Researcher: The target is a carboxymuconolactone decarboxylase-like domain-containing protein from Streptococcus, possibly just one domain of it.

Target sequence: MTQSRFDIGLEKFAEIDGELGQATKENLDQISPDLSRMVIEMFGDVYKREGLPLRTRELIAISTLLAMGGCEEQLRMHTYAALSAGVTKEEIVEILIQDINYCGIARVLNAAKVIKDVLA

Starting nanobody, numbered sequentially: QVQLVESGGGLVQAGGSLRLSCAASGSNSRLNIMGWYRQAPGKERELVAAISYGGTTEYADSVKGRFTISRDNAKNTVYLQMNSLKPEDTAVYYCNFDVLVLRGGSFLIEDYWGKGTPVTVSS

This is the structural model for those sequences.
Amino acid sequence: MTQSRFDIGLEKFAEIDGELGQATKENLDQISPDLSRMVIEMFGDVYKREGLPLRTRELIAISTLLAMGGCEEQLRMHTYAALSAGVTKEEIVEILIQDINYCGIARVLNAAKVIKDVLA
Amino acid sequence: QVQLVESGGGLVQAGGSLRLSCAASGSNSRLNIMGWYRQAPGKERELVAAISYGGTTEYADSVKGRFTISRDNAKNTVYLQMNSLKPEDTAVYYCNFDVLVLRGGSFLIEDYWGKGTPVTVSS
């Protein structure tokens, strides 16, 4: 019954998308196998926790990436992941609205552009 | 490579029903949206309905309440139940598979289309 942290990481990536873990590994291995392992293991360390369901974690990810700015590729991927996990278009729009108060209009408008491309 | 196989079209009288099916092969991605578009002669292709892997749906206004999209993720198959059909629903219906993939370090959107299945609704 013992799985490595790496195997758990790949399993948790697969809950988002069946090919995402392997693609991430291949991509990062070109830079450093250590970076690849660390990213995959840390992802699994977080996503194995049962304190929040996957759909909730994806809502949080979208809001966080919106707030950071400059994360357009990750925001696009996590918008698709949220839809895959059962988050609705209406819920994603509510994140944009919610974040006006906390992130400001400029951040929200930049994020809305990325999200509109996914939802169109 | 993703391949789409459509079925279920045909000729039906107004007020009748049809169920379209589309099976996708060649992708194990969950980051996909499947759907149905239609194109009548002389018109542009238009969205009919779409559904994400997680079950989130979108419908064209003209079909709301009459058409229902669903999917079977185990078979990677999308269905369109078309009820209360009208002559204006006559079109070629195309299955669409829209998937986000990681290629060369970038997330890219890839669109795949079926060959189309004709639906004719007679008055």

Where is the site?

Modeller: Mostly on helices. The binder's CDR1 meets target E15 to E19, CDR2 lies along target L83 to K89, and CDR3 covers a patch including target L20, M77 and Y80. Every structure and binding outcome here is computed, not measured. Each candidate is compared with the reference, the best design so far.

Researcher: Does E58D+F107L enhance affinity over the starting design?

Modeller: Yes, it is predicted to, and becomes the reference. In CDR2, the shorter D58 keeps the salt bridge to target K89. In CDR3, L107 holds target E73 and M77 but loses L20. Binder L31 and I33 gain packing on target I16 and Y80 respectively, so the loops may settle better, though neither substitution can be credited alone.

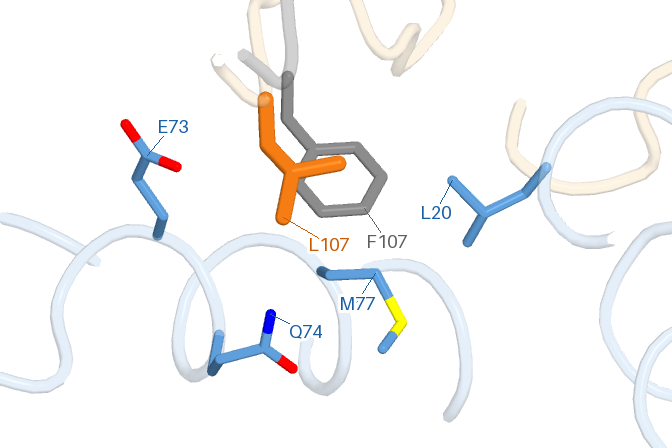
F107L beside target L20, E73 and M77, with the old side chain gray, the new orange and the target blue. These views use one predicted model apiece and draw its polar contacts as dashes; the text goes by what most predictions agree on, which may be fewer bonds.

Researcher: Tell me what G54Q+L107M does to affinity.

Modeller: It lowers predicted affinity sharply, leaving no reliable pose. Binder G54 made a backbone-to-backbone hydrogen bond with target S84, a close approach that may need glycine. Methionine is also more flexible than leucine. Either could be responsible.

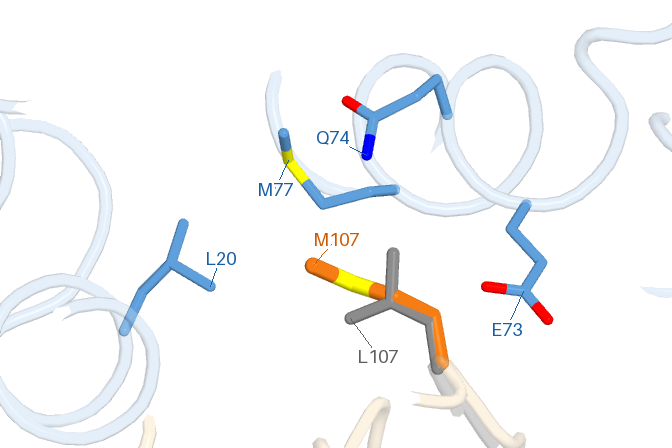
L107M with target L20, E73 and M77.

Researcher: Does N28H impair binding?

Modeller: Yes, predicted binding is severely impaired, and the binder has no dependable placement. N28, in CDR1, packed on target E19 and bonded to it through its backbone. Histidine could do likewise, so the contacts don't explain this.

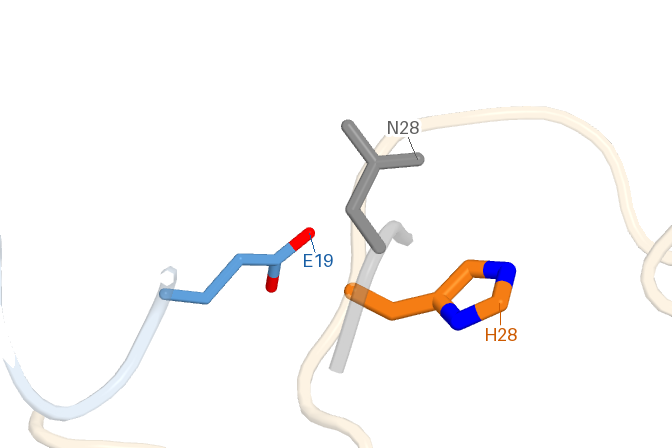
N28H overlaid on the earlier pose, near target E19.

Researcher: Does G54D+L107G show enhanced affinity?

Modeller: No, it is expected to be greatly diminished, with the docking uncertain. Aspartate might crowd the backbone contact with target S84, while glycine removes the side chain that rested on target E73 and M77.

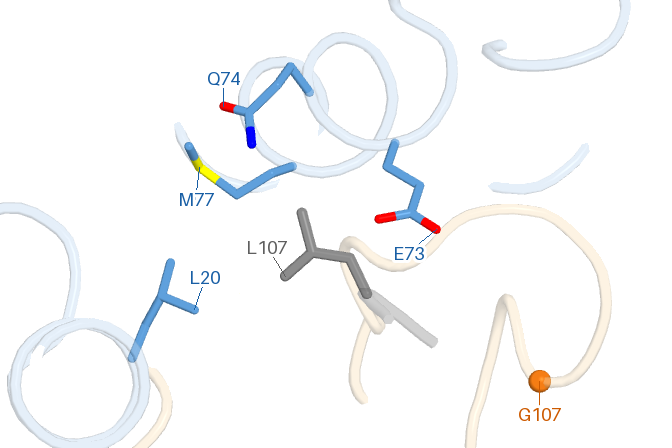
L107G overlaid on the earlier pose, with target L20, E73 and M77.

Researcher: What does N28H+D98R+I109P do to affinity?

Modeller: It raises modelled affinity, and all three carry forward. H28 keeps both contacts with target E19. In CDR3, R98 trades aspartate's hydrogen bond to target Y80 for packing on that ring, and reaches the backbone of target D117. P109 only grazes target R76 and Y80, where isoleucine packed, and L31 loses target I16. Since N28H alone fared badly, the CDR3 pair presumably makes the difference.

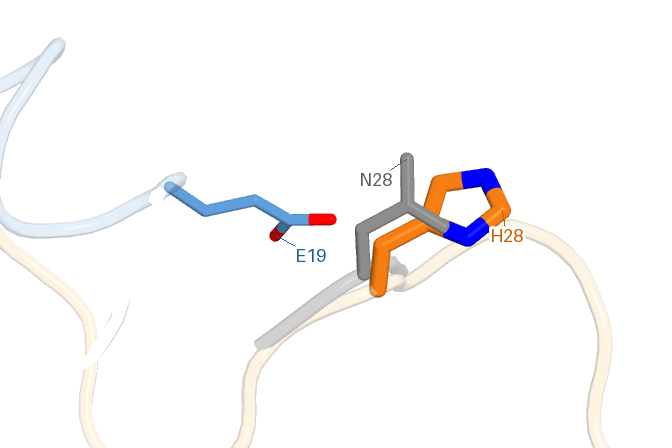
N28H beside target E19.

Researcher: Does L107E impair binding?

Modeller: Yes, drastically in the prediction, which finds no convincing pose. The reference's L107 packs on target L20, E73 and M77, with backbone bonds to E73 and R76. A carboxylate probably suits neither the greasy surface nor the acidic E73.

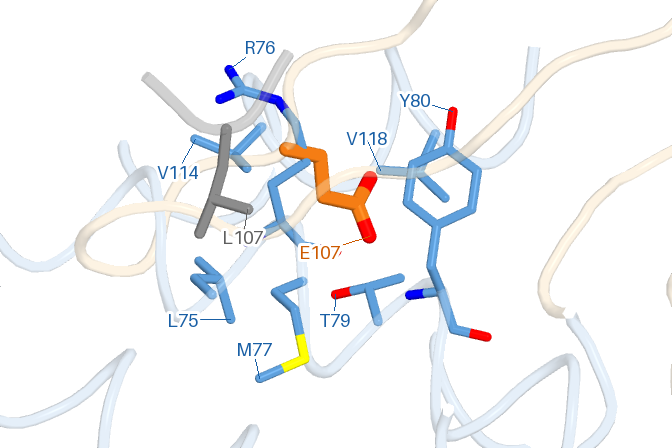
L107E overlaid on the earlier pose, with target R76, M77 and Y80.

Researcher: Is affinity enhanced with H28R+G54N?

Modeller: No, computed affinity falls steeply and the placement is unresolved. H28 had engaged target E19, and G54 target S84. Every replacement of G54 so far has fared badly, but always alongside another substitution, so the case for glycine is circumstantial.

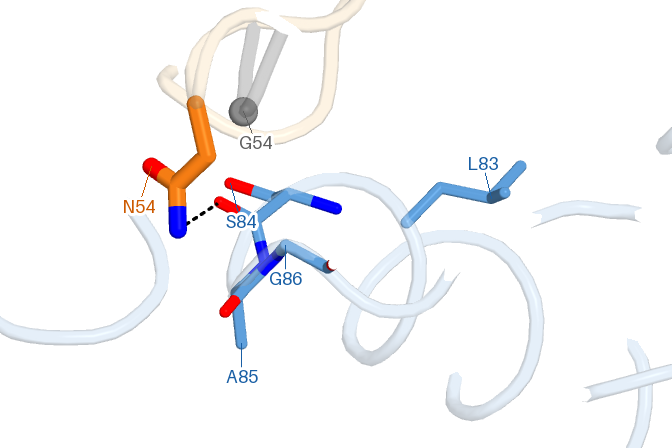
G54N with target L83, S84 and G86.

Researcher: Tell me what L31V+D58N does.

Modeller: It lowers predicted affinity. In CDR1, the shorter V31 keeps target D17 and Y80 but no longer reaches M77 or A81. Neutral N58 gives up the salt bridge to target K89. Both losses plausibly matter, and a new hydrogen bond from binder S27 to target E19 doesn't compensate.

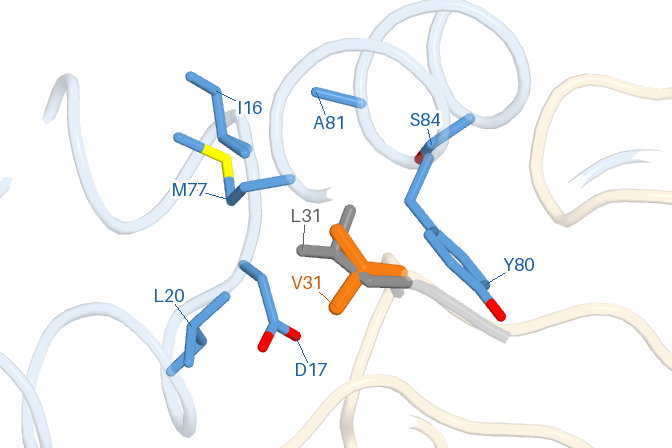
L31V among target D17, M77, Y80 and A81.

Researcher: Does L102D+S106G impair binding?

Modeller: Yes, modelled binding is much weaker. In CDR3, L102 packed on target A23 and N27. D102 still touches A23 and hydrogen-bonds to N27, but partly burying a charge may cost more than that returns. Binder position 106 only brushes target E73 either way, though glycine could loosen the loop.

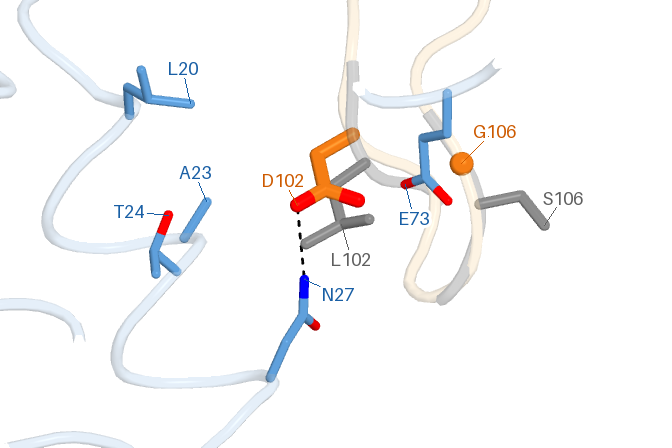
L102D+S106G with target A23, N27 and E73.

Researcher: Does T56S enhance affinity?

Modeller: Yes, predicted affinity is enhanced, making this the reference. In CDR2, threonine packed on target T88 and hydrogen-bonded to the backbone of V87. Serine bonds to the backbone of target K89 instead. Dropping the methyl group may let the hydroxyl find a better position.

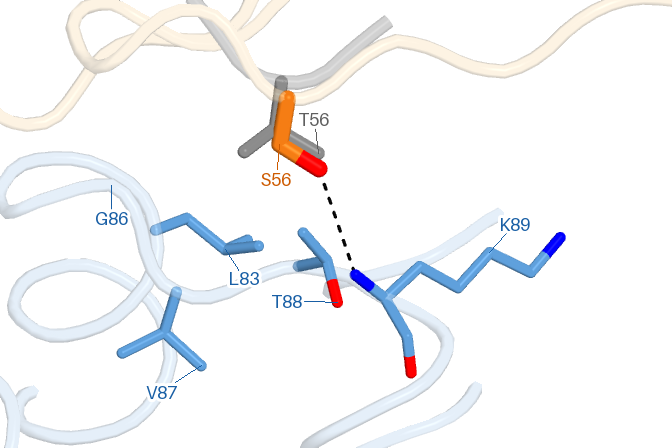
T56S beside target V87, T88 and K89.

Researcher: What does S27T+S52N do to affinity?

Modeller: It is predicted to lower it considerably. In CDR2, N52 still packs on target L83 but loses serine's hydrogen bond to its backbone, and L107 loses its backbone bond to target E73. Binder T27 and S106 gain hydrogen bonds to target E19 and E73 respectively, and S56 packs on target T88, yet these don't suffice. Asparagine may be too bulky here.

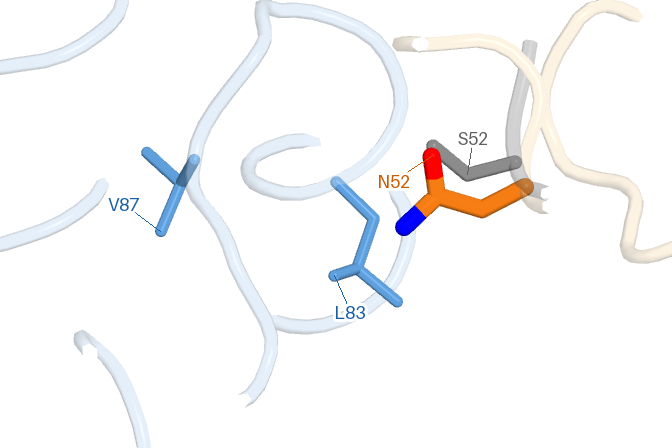
S52N with target L83 and V87.

Researcher: Does I33V impair binding?

Modeller: Yes, heavily, according to the prediction. I33, in CDR1, packed on target Y80, whereas valine hardly reaches Y80 or L83. That one extra carbon seems necessary to meet the ring.

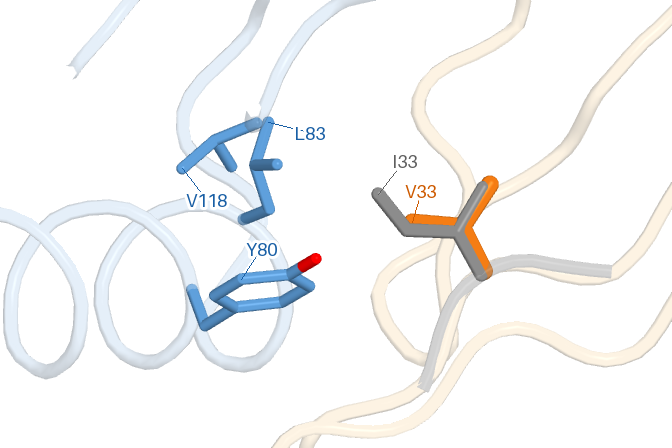
I33V with target Y80 and L83.

Researcher: Does R30Y+D58I show enhanced affinity?

Modeller: No, it is expected to be far weaker, with no trustworthy pose. R30, in CDR1, hydrogen-bonded to the backbone of target E15, while its own backbone bonded to target D17 and S84. Tyrosine lacks arginine's charge for this acidic stretch, and isoleucine cannot form a salt bridge with target K89. Their effects can't be separated.

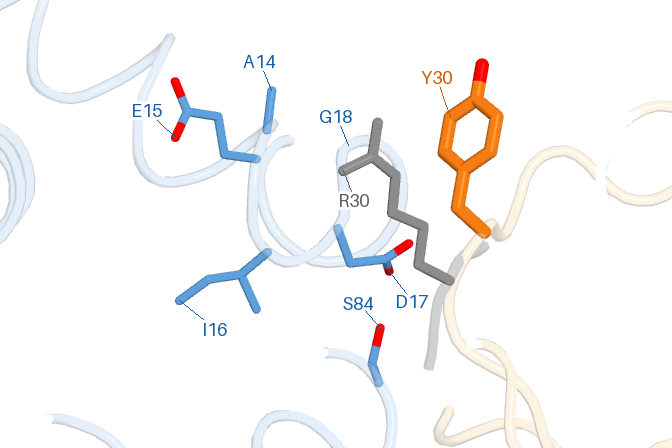
R30Y overlaid on the earlier pose, with target E15, D17 and S84.

Researcher: Tell me what S52A+L108I does to affinity.

Modeller: It raises computed affinity, and both are kept. A52 loses the hydrogen bond to target L83 and scarcely touches it. In CDR3, L108 skimmed target R76, while I108 has no lasting contact. S56 gains packing on target T88, but D58, R98 and L107 each shed a contact, so the contacts don't account for the gain. Apparently that bond at binder position 52 is dispensable, and small size may matter more.

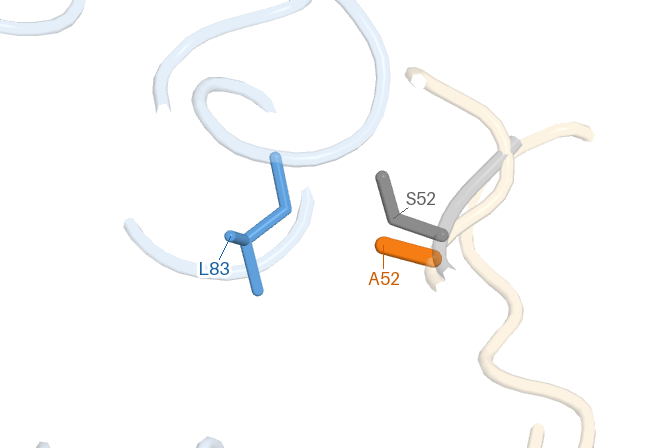
S52A beside target L83.

Researcher: Does I33P impair binding?

Modeller: Yes, predicted binding collapses, leaving no credible pose. Like valine, proline probably falls short of target Y80, and it may also distort the binder's backbone.

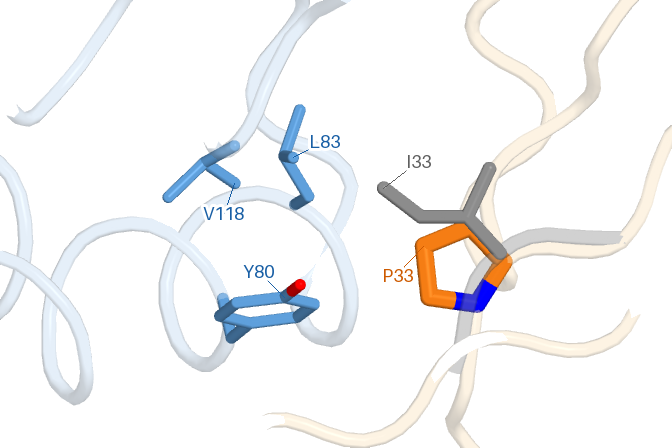
I33P overlaid on the earlier pose, with target Y80 and L83.

Researcher: Which design is best overall?

Modeller: The one carrying N28H+S52A+T56S+E58D+D98R+F107L+L108I+I109P. Its modelled interface is confident, and its predicted binding is far better than the starting design's.

Final sequence: QVQLVESGGGLVQAGGSLRLSCAASGSHSRLNIMGWYRQAPGKERELVAAIAYGGSTDYADSVKGRFTISRDNAKNTVYLQMNSLKPEDTAVYYCNFRVLVLRGGSLIPEDYWGKGTPVTVSS

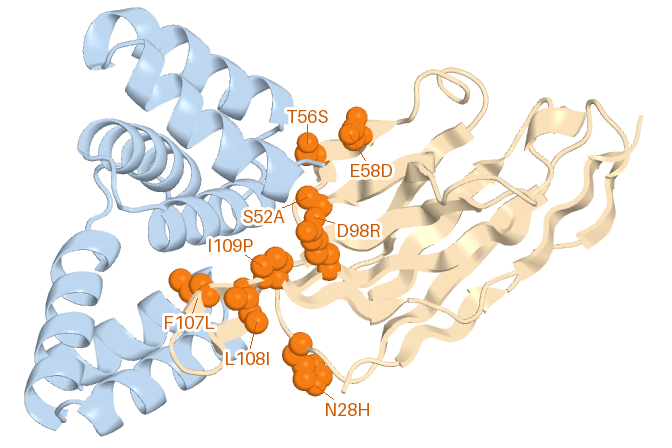
The final complex, with the target pale blue, the binder pale orange and the substituted side chains as orange spheres.

Researcher: What does this target want from a binder?

Modeller: The predictions favor aliphatic side chains long enough to cover the patch around target L20, M77 and Y80: binder L31, I33, L100 and L107, with L102 against target A23 and N27. Hydrogen bonds from binder residues 28 to 30 hold target E15, D17 and E19, and R98 reaches the backbone of target D117. Along target L83 to K89, they favor small residues, A52, G54 and S56, plus an acid at binder position 58 for target K89.

They most clearly disfavor shortening binder I33 or putting an acid at 107. With less certainty, because those substitutions came in pairs, avoid enlarging binder positions 52 and 54, shortening L31, charging 102, or removing the charges at 30 and 58.